Biochemist: A glutamate on one strand of the target, the chaperone NapD from Burkholderiales, sits against a nanobody's CDR2 loop. These are the chains, each numbered sequentially rather than by an antibody scheme.

Target: MTLPPTSGSSPPAELAPEIHIAGVLVHCRPAALARVERSVAALERAEPFQSSDDGKLVVVVESASSAGVVETIDAMRELPGVLDVSLVYQHAEPASSLEQEIDP

Starting nanobody: EVQLVESGGGLVQPGGSLRLSCAASGRTSGIFFMGWYRQAPGKGRELVAGITSLVGSTGYADSVKGRFTISRDNAKNTLYLQMNSLRPEDTAVYYCAFASIARVLGGGFTPDYWGQGTLVTVSS

This is the structural model for those sequences.
């Protein structure tokens, strides 16, 4: 029996074989919060989740790699008005976990 | 609350195509993961395809890679599944399902919202 060739049949099924999710705390002066929130929302890999009027912003970051998470955190540190960016939570989820059977 | 309504199911011959749609309404701003699951008779639900709202990362079950394409239209709050080259083993009830950001930050993509399902039958 001959195995079929893999050429042209290797779709990017391994696209994002891991999905890295990070919870990130951005700290800024309260007066800068609205601008910082808009700047973070403009990043492709980051989305503001919750904020407080004391200048704290929780951000979710998604990337195919831990390096992409770090890159996004570094980008947030460069934004005008940002005082500090801390990684609070990180989780790597194998793409195969999206195939988990869900029983009632 | 998010409400999900699937459409586009039906009877189709092997080799045919169908396009499933899932209209979402309600508070969709907090949704991170959107997926299509299917349940064949006598089996559990399995994820067929998923897509993230932030980056648009996609995943597919091995059995559908190259034949199915998940996509979304954020302006219409609609998730799509284009199903090509359909086979009898694709026969199942197909469900749209979403997971919130809060669920994902708590670990994993287990959906917290489900549609009612749309039947796809692939038969000669």
């Amino acid at each position: 029996m001959t195995l079929p060739p893999t050429s042209g049949s290797s779709p990017p099924a391994e696209l994002a074989p891991e999905i890295h999710i990070a919870g990130v705390l951005v700290h800024c002066r309260p007066a800068a919060l609205a601008r910082v929130e808009r700047s973070v929302a403009a990043l492709e890999r980051a989305e503001p989740f919750q904020s407080s009027d004391d200048g704290k912003l929780v951000v979710v970051v998604e990337s195919a790699s831990s390096a992409g998470v770090v890159e996004t955190i570094d980008a947030m540190r460069e934004l005008p008005g940002v005082l500090d960016v801390s990684l609070v939570y990180q989780h790597a989820e194998p793409a195969s976990s999206l195939e988990q059977e869900i029983d009632p | 609350e998010v409400q999900l309504v699937e459409s586009g199911g039906g009877l189709v011959q092997p080799g045919g195509s169908l396009r499933l749609s899932c209209a979402a309404s309600g508070r969709t701003s907090g949704i991170f993961f959107m997926g299509w699951y299917r349940q064949a008779p006598g089996k559990g639900r399995e994820l067929v395809a998923g897509i993230t709202s932030l980056v648009g990362s996609t995943g597919y079950a091995d059995s559908v890679k190259g034949r199915f394409t998940i996509s979304r239209d954020n302006a219409k709050n609609t998730l799509y599944l284009q199903m090509n080259s359909l086979r009898p083993e694709d026969t199942a009830v197909y469900y749209c399902a979403f997971a919130s950001i809060a669920r994902v930050l708590g670990g994993g993509f287990t959906p917290d919202y489900w549609g009612q399902g749309t039947l796809v039958t692939v038969s000669s």

How do they meet?

Structural biologist: The structures and outcomes here are model predictions, plausible but not verified by experiment. That glutamate, target Glu62, hydrogen-bonds to the binder's Thr52, Ser57 and Val55 backbone. CDR3 covers the target's hydrophobic Ile19, Ile21, Phe49 and Val60, while the framework meets its Leu98 and Ile102. Each variant is compared with the parent sequence, the best design so far.

Biochemist: What happens when the binder's Ser29 goes to Arg and Val55 to Phe?

Structural biologist: Predicted affinity falls. In CDR1, Ser29 only grazes target Glu47, whereas Val55 rests against target Arg45 and Glu62. The variant has no reliable placement, so neither mutation can be singled out.

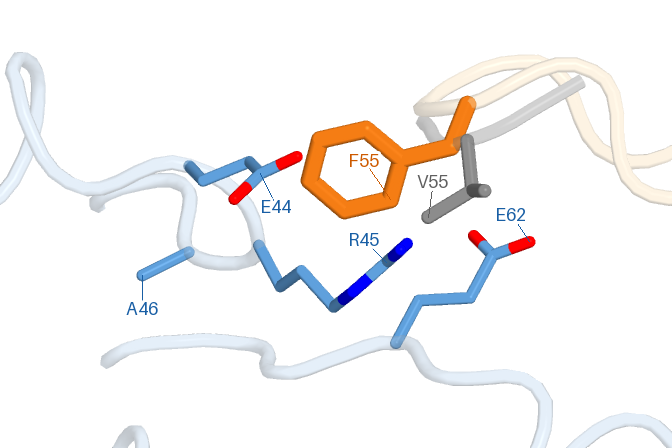
Val55 to Phe near target Arg45 and Glu62, with the old side chain gray, the new one orange and the target blue. Only one of the repeated predictions is pictured each time, with dashes for its possible hydrogen bonds; the text follows the consensus of the predictions, so the two can differ.

Biochemist: And Thr52 to Leu with Val55 to Gly?

Structural biologist: The pair ranks worse, and its binding mode is uncertain. Leucine lacks a hydroxyl for target Glu62, and glycine has no side chain to lay against target Arg45. Either loss could matter.

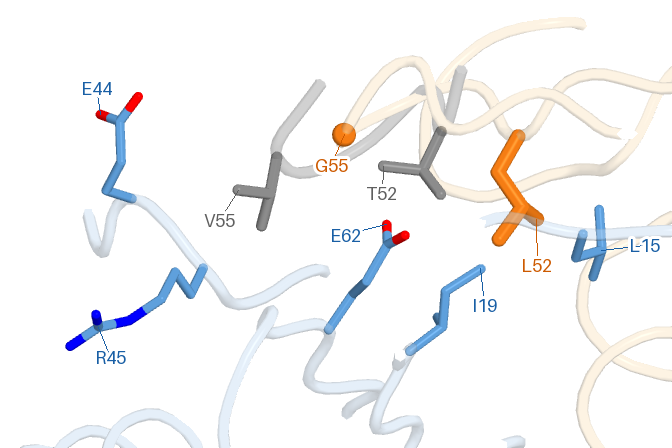
Thr52 to Leu and Val55 to Gly near target Ile19, Arg45 and Glu62.

Biochemist: What about Thr52 to Tyr alone?

Structural biologist: The calculation disfavors it and finds no convincing complex. Tyrosine has a hydroxyl, but at the end of a long ring, probably misplaced for the bond threonine makes to target Glu62.

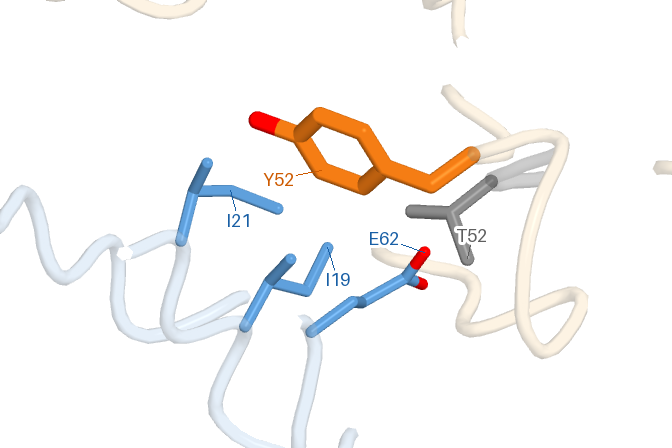
Thr52 to Tyr beside target Ile19, Ile21 and Glu62.

Biochemist: Elsewhere in CDR2, Leu54 to Trp and Ser57 to Met?

Structural biologist: Together they are predicted to be deleterious. Leu54 lies along target residues 45 to 47 and Glu62, and Ser57 hydrogen-bonds to Glu62. Added bulk or the missing hydroxyl might explain why no clear pose emerges.

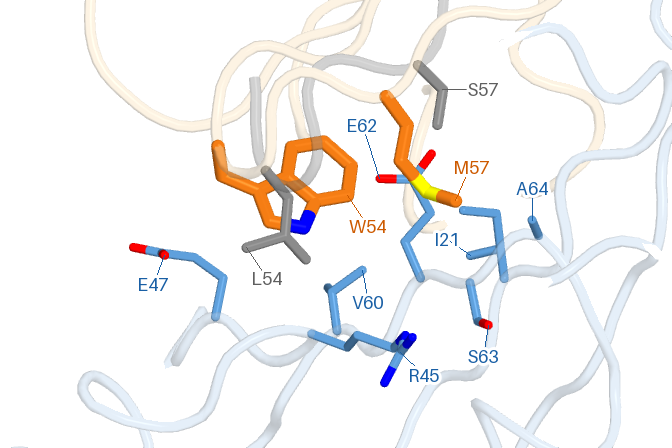
Leu54 to Trp and Ser57 to Met near target Arg45, Glu47 and Glu62.

Biochemist: How about Val55 to Arg, Val104 to Ile and Gly108 to Phe?

Structural biologist: This variant ranks worse, with its position unresolved. In the parent's CDR3, Val104 contacts target Ile21, and Gly108 skims target His91 and Glu93. An arginine at 55 might repel target Arg45, but the mutations cannot be separated.

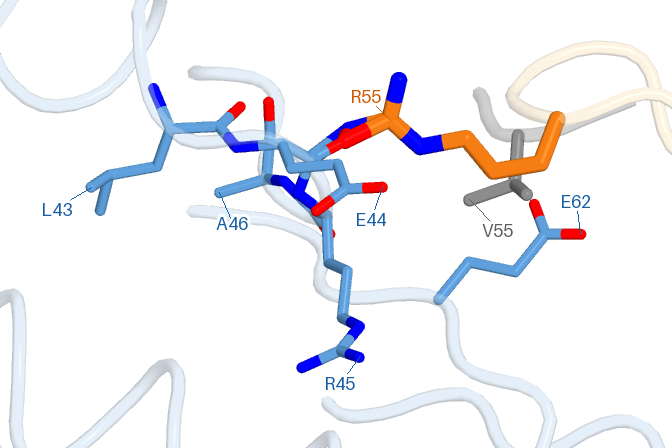
Val55 to Arg near target Glu44, Arg45 and Glu62.

Biochemist: Phe33 to Ile, in CDR1, with Val55 to Gly?

Structural biologist: Predicted affinity drops, and the docking is unreliable. Both side chains shrink, possibly sacrificing Phe33's contact with target Leu98 and Val55's with target Arg45.

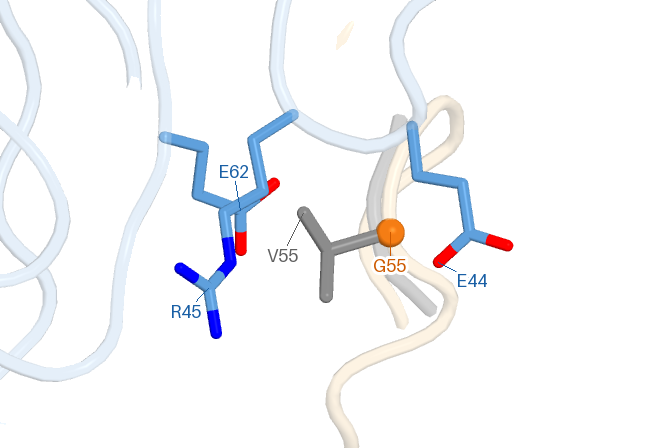
Val55 to Gly, overlaid on the parent pose, near target Glu44, Arg45 and Glu62.

Biochemist: What does Gly106 to Val do in CDR3?

Structural biologist: It is disfavored by the calculation, with no settled pose. Gly106 has no lasting target contact, so contacts don't explain this. Perhaps the loop needs a backbone shape that glycine adopts more easily.

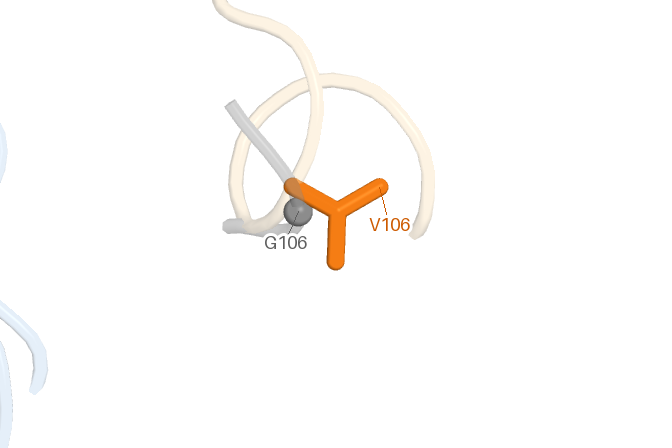
Gly106 to Val, overlaid on the parent pose, with no target residue close enough to draw.

Biochemist: And Phe33 to Leu?

Structural biologist: That is predicted to be neutral. Leucine still contacts target Leu98, suggesting the ring is dispensable, although binder Phe109 loses target Ile19. The parent sequence stays.

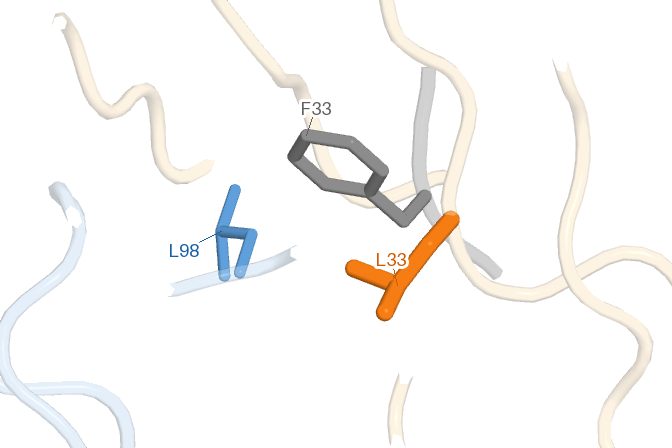
Phe33 to Leu beside target Leu98.

Biochemist: What about Gly59 to Met in CDR2?

Structural biologist: Predicted affinity rises, and this becomes the parent sequence. Glycine hardly reaches target Leu98, while methionine meets Ile19, Ala95 and Leu98. Its flexible, nonpolar chain probably fills a gap between the target's strand and helix.

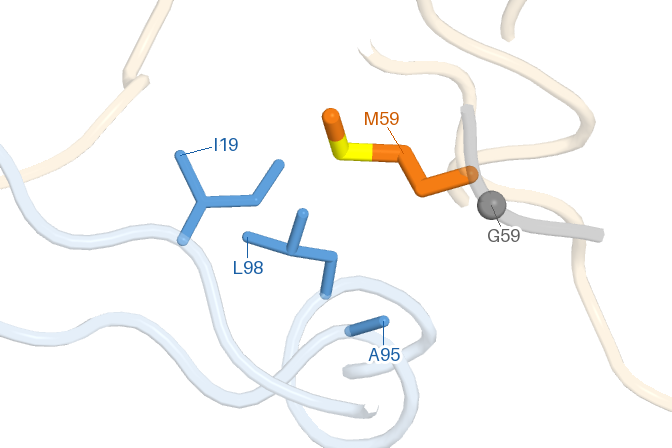
Gly59 to Met with target Ile19, Ala95 and Leu98.

Biochemist: On that background, Thr52 to Asn?

Structural biologist: It ranks far worse, and the model cannot place it dependably. Asparagine can donate hydrogen bonds, so polarity alone seems insufficient. As with tyrosine, the likely problem is geometry: threonine both bonds to target Glu62 and fits against it.

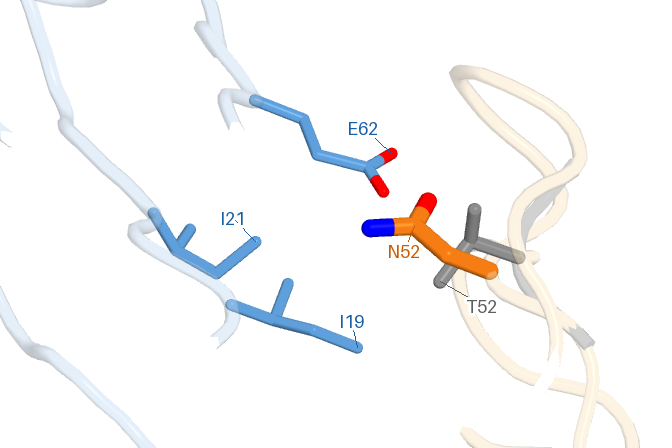
Thr52 to Asn, overlaid on the parent pose, near target Ile19, Ile21 and Glu62.

Biochemist: Leu54 to Ile together with Val55 to Leu?

Structural biologist: The calculation favors the pair, and both are carried forward. Relative to the current parent, position 54 gives up target Ala46 but adds Val60 and Glu62. Leu55 keeps the backbone bond to Glu62 and adds target Arg45. In CDR3, Leu105 trades target Val60 for Tyr89, and Phe109 gains target Glu93. Aliphatic groups plausibly suit the nonpolar stems of the charged residues, though neither mutation earns separate credit.

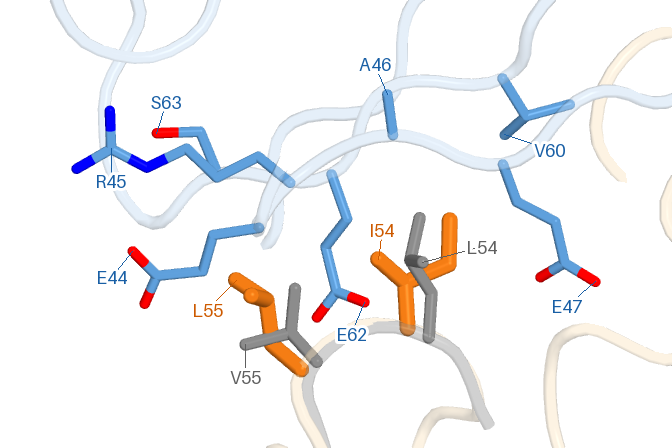
Leu54 to Ile and Val55 to Leu with target Arg45, Glu47, Val60 and Glu62.

Biochemist: In CDR3, Phe109 to Ile?

Structural biologist: Predicted affinity is about unchanged, so it is not adopted. Isoleucine retains target Ile21, Glu93 and Leu98 but misses Ile19. A smaller hydrophobe apparently suffices.

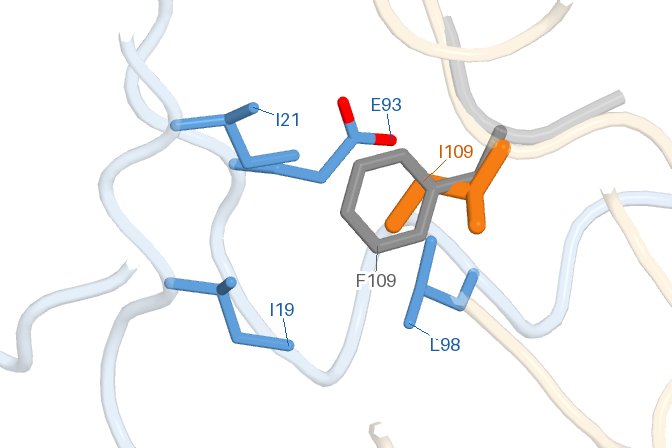
Phe109 to Ile with target Ile19, Ile21, Glu93 and Leu98.

Biochemist: What of Phe32 to Leu, Ser57 to Trp and Phe109 to Tyr?

Structural biologist: That combination is predicted to be strongly deleterious, leaving no trustworthy structure. It shrinks the CDR1 side chain lying on target Ile21 and Glu62, removes a hydroxyl bonded to Glu62, and adds another at a largely nonpolar patch. Any of these could contribute.

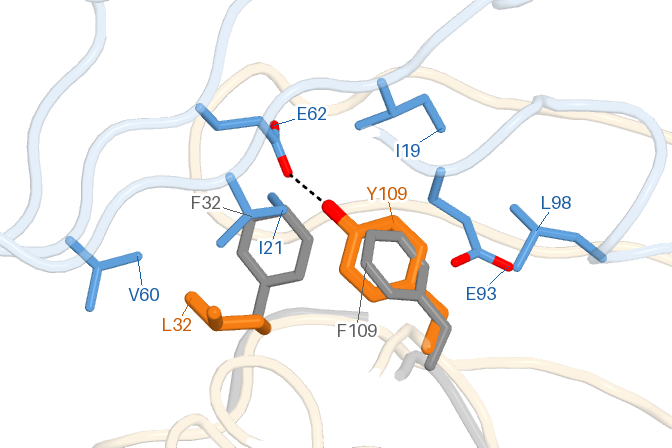
Phe109 to Tyr and Phe32 to Leu near target Ile19, Ile21, Glu62 and Leu98.

Biochemist: And Ala102 to Ser in CDR3?

Structural biologist: It ranks about the same, and alanine stays. Either residue just brushes target Phe49, so the hydroxyl seems to add little.

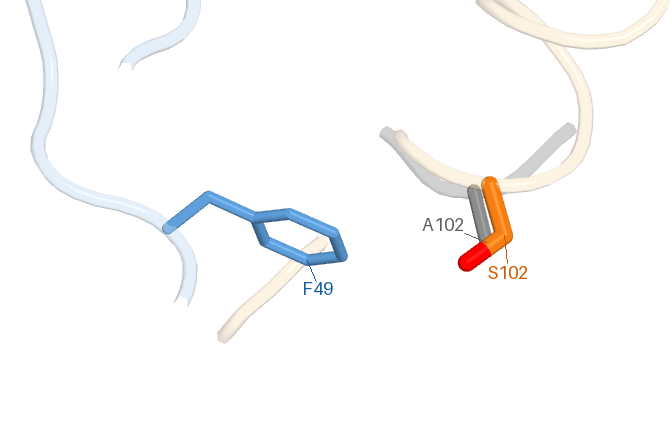
Ala102 to Ser beside target Phe49.

Biochemist: Next door, Ile101 to Met?

Structural biologist: This is predicted to be beneficial and joins the parent sequence. Methionine keeps target Phe49 and Val60 and extends to Glu47, probably because it is longer and unbranched. Binder Leu105 also shifts from target Tyr89 back to Val60, and binder Met59 regains target Ala95.

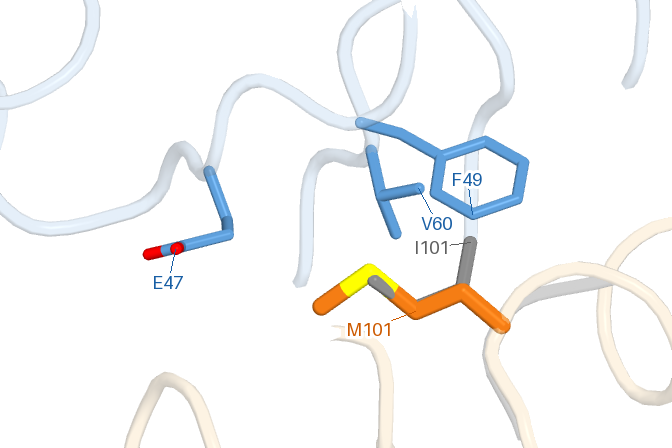
Ile101 to Met with target Glu47, Phe49 and Val60.

Biochemist: How does Leu105 to Phe fare?

Structural biologist: Predicted affinity falls sharply. Leucine sits against target Phe49 and Val60, whereas the ring contacts Gly23 and Val58 instead, and binder Phe32 loses target Glu62. The larger group seems to fit poorly and disturb the surrounding interface.

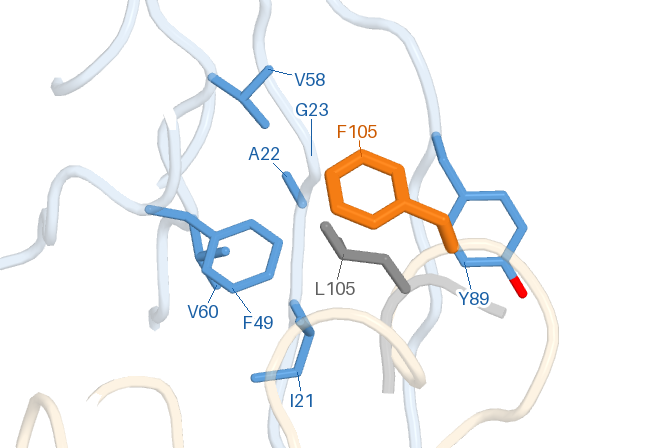
Leu105 to Phe among target Gly23, Phe49, Val58 and Val60.

Biochemist: What about Thr58 to Met, Gly107 to Ser and Phe109 to Ile?

Structural biologist: The variant ranks better, and all three mutations are kept. Position 58, in CDR2, has no persistent target contact before or after, and position 107 loses its faint touch on target Tyr89. Ile109 holds target Ile19, Ile21 and Leu98 and adds Glu93. Target Tyr89 now hydrogen-bonds to the binder's Val104 backbone and contacts Leu105, while binder Met59 loses target Ala95. CDR3 may be better seated, but Ile109 alone was neutral in an earlier parent, and the cause is unresolved.

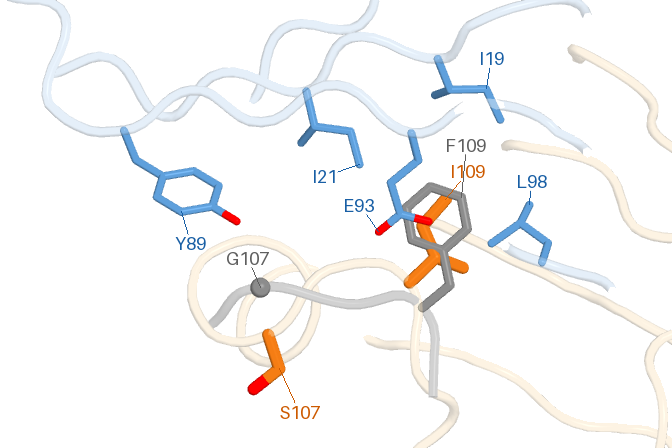
Phe109 to Ile and Gly107 to Ser near target Ile19, Ile21, Tyr89, Glu93 and Leu98.

Biochemist: And Ile54 to Arg, Leu105 to Ile and Ile109 to Tyr?

Structural biologist: The calculation strongly disfavors them and yields no credible pose. The parent residues all make packing contacts, at target Val60, Phe49 and Ile21 respectively, among others. New charge, altered branching or a polar ring could each disrupt those.

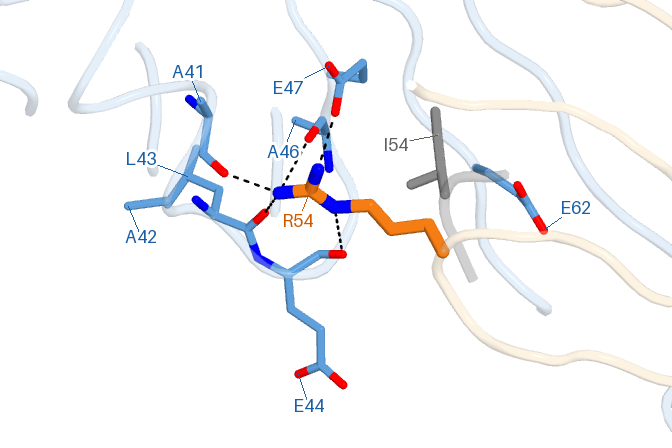
Ile54 to Arg near target Glu44, Ala46, Glu47 and Glu62.

Biochemist: Which design is best overall?

Structural biologist: The one carrying Ile54, Leu55, Met58, Met59, Met101, Ser107 and Ile109. It ranks far better than the start, with a confidently predicted interface.

Its sequence: EVQLVESGGGLVQPGGSLRLSCAASGRTSGIFFMGWYRQAPGKGRELVAGITSILGSMMYADSVKGRFTISRDNAKNTLYLQMNSLRPEDTAVYYCAFASMARVLGSGITPDYWGQGTLVTVSS

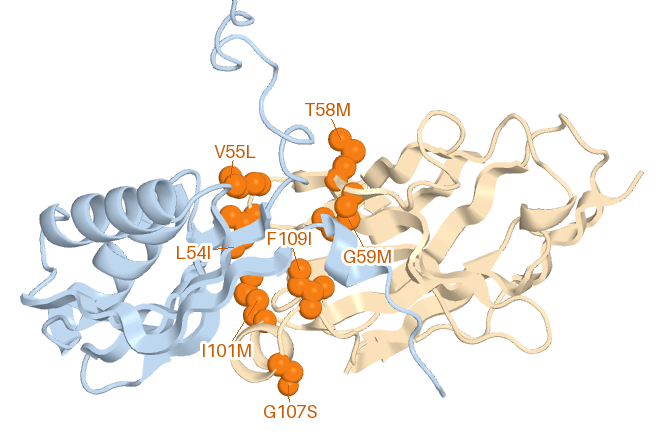
The whole final complex, with the target pale blue, the binder pale orange and side chains that differ from the start as orange spheres.

Biochemist: So what does this target want from a binder?

Structural biologist: Around target Glu62, the predictions favor small hydroxyl residues at binder positions 52 and 57, flanked by Phe32 and aliphatic side chains at 54 and 55. They favor methionine at 59, reaching target Ile19 and Leu98, and at 101, over target Phe49 and Val60. Leucine suits 105, and either isoleucine or phenylalanine suits 109. The binder's framework Tyr37, Arg45 and Trp114 hold target Ile102 in both the starting and final models.

The predictions argue against tyrosine or asparagine at 52, phenylalanine at 105 and valine at 106. Aromatics or arginine at 54 and 55, glycine at 55, large residues at 57 and tyrosine at 109 also look unfavorable, though that evidence comes only from combined mutations.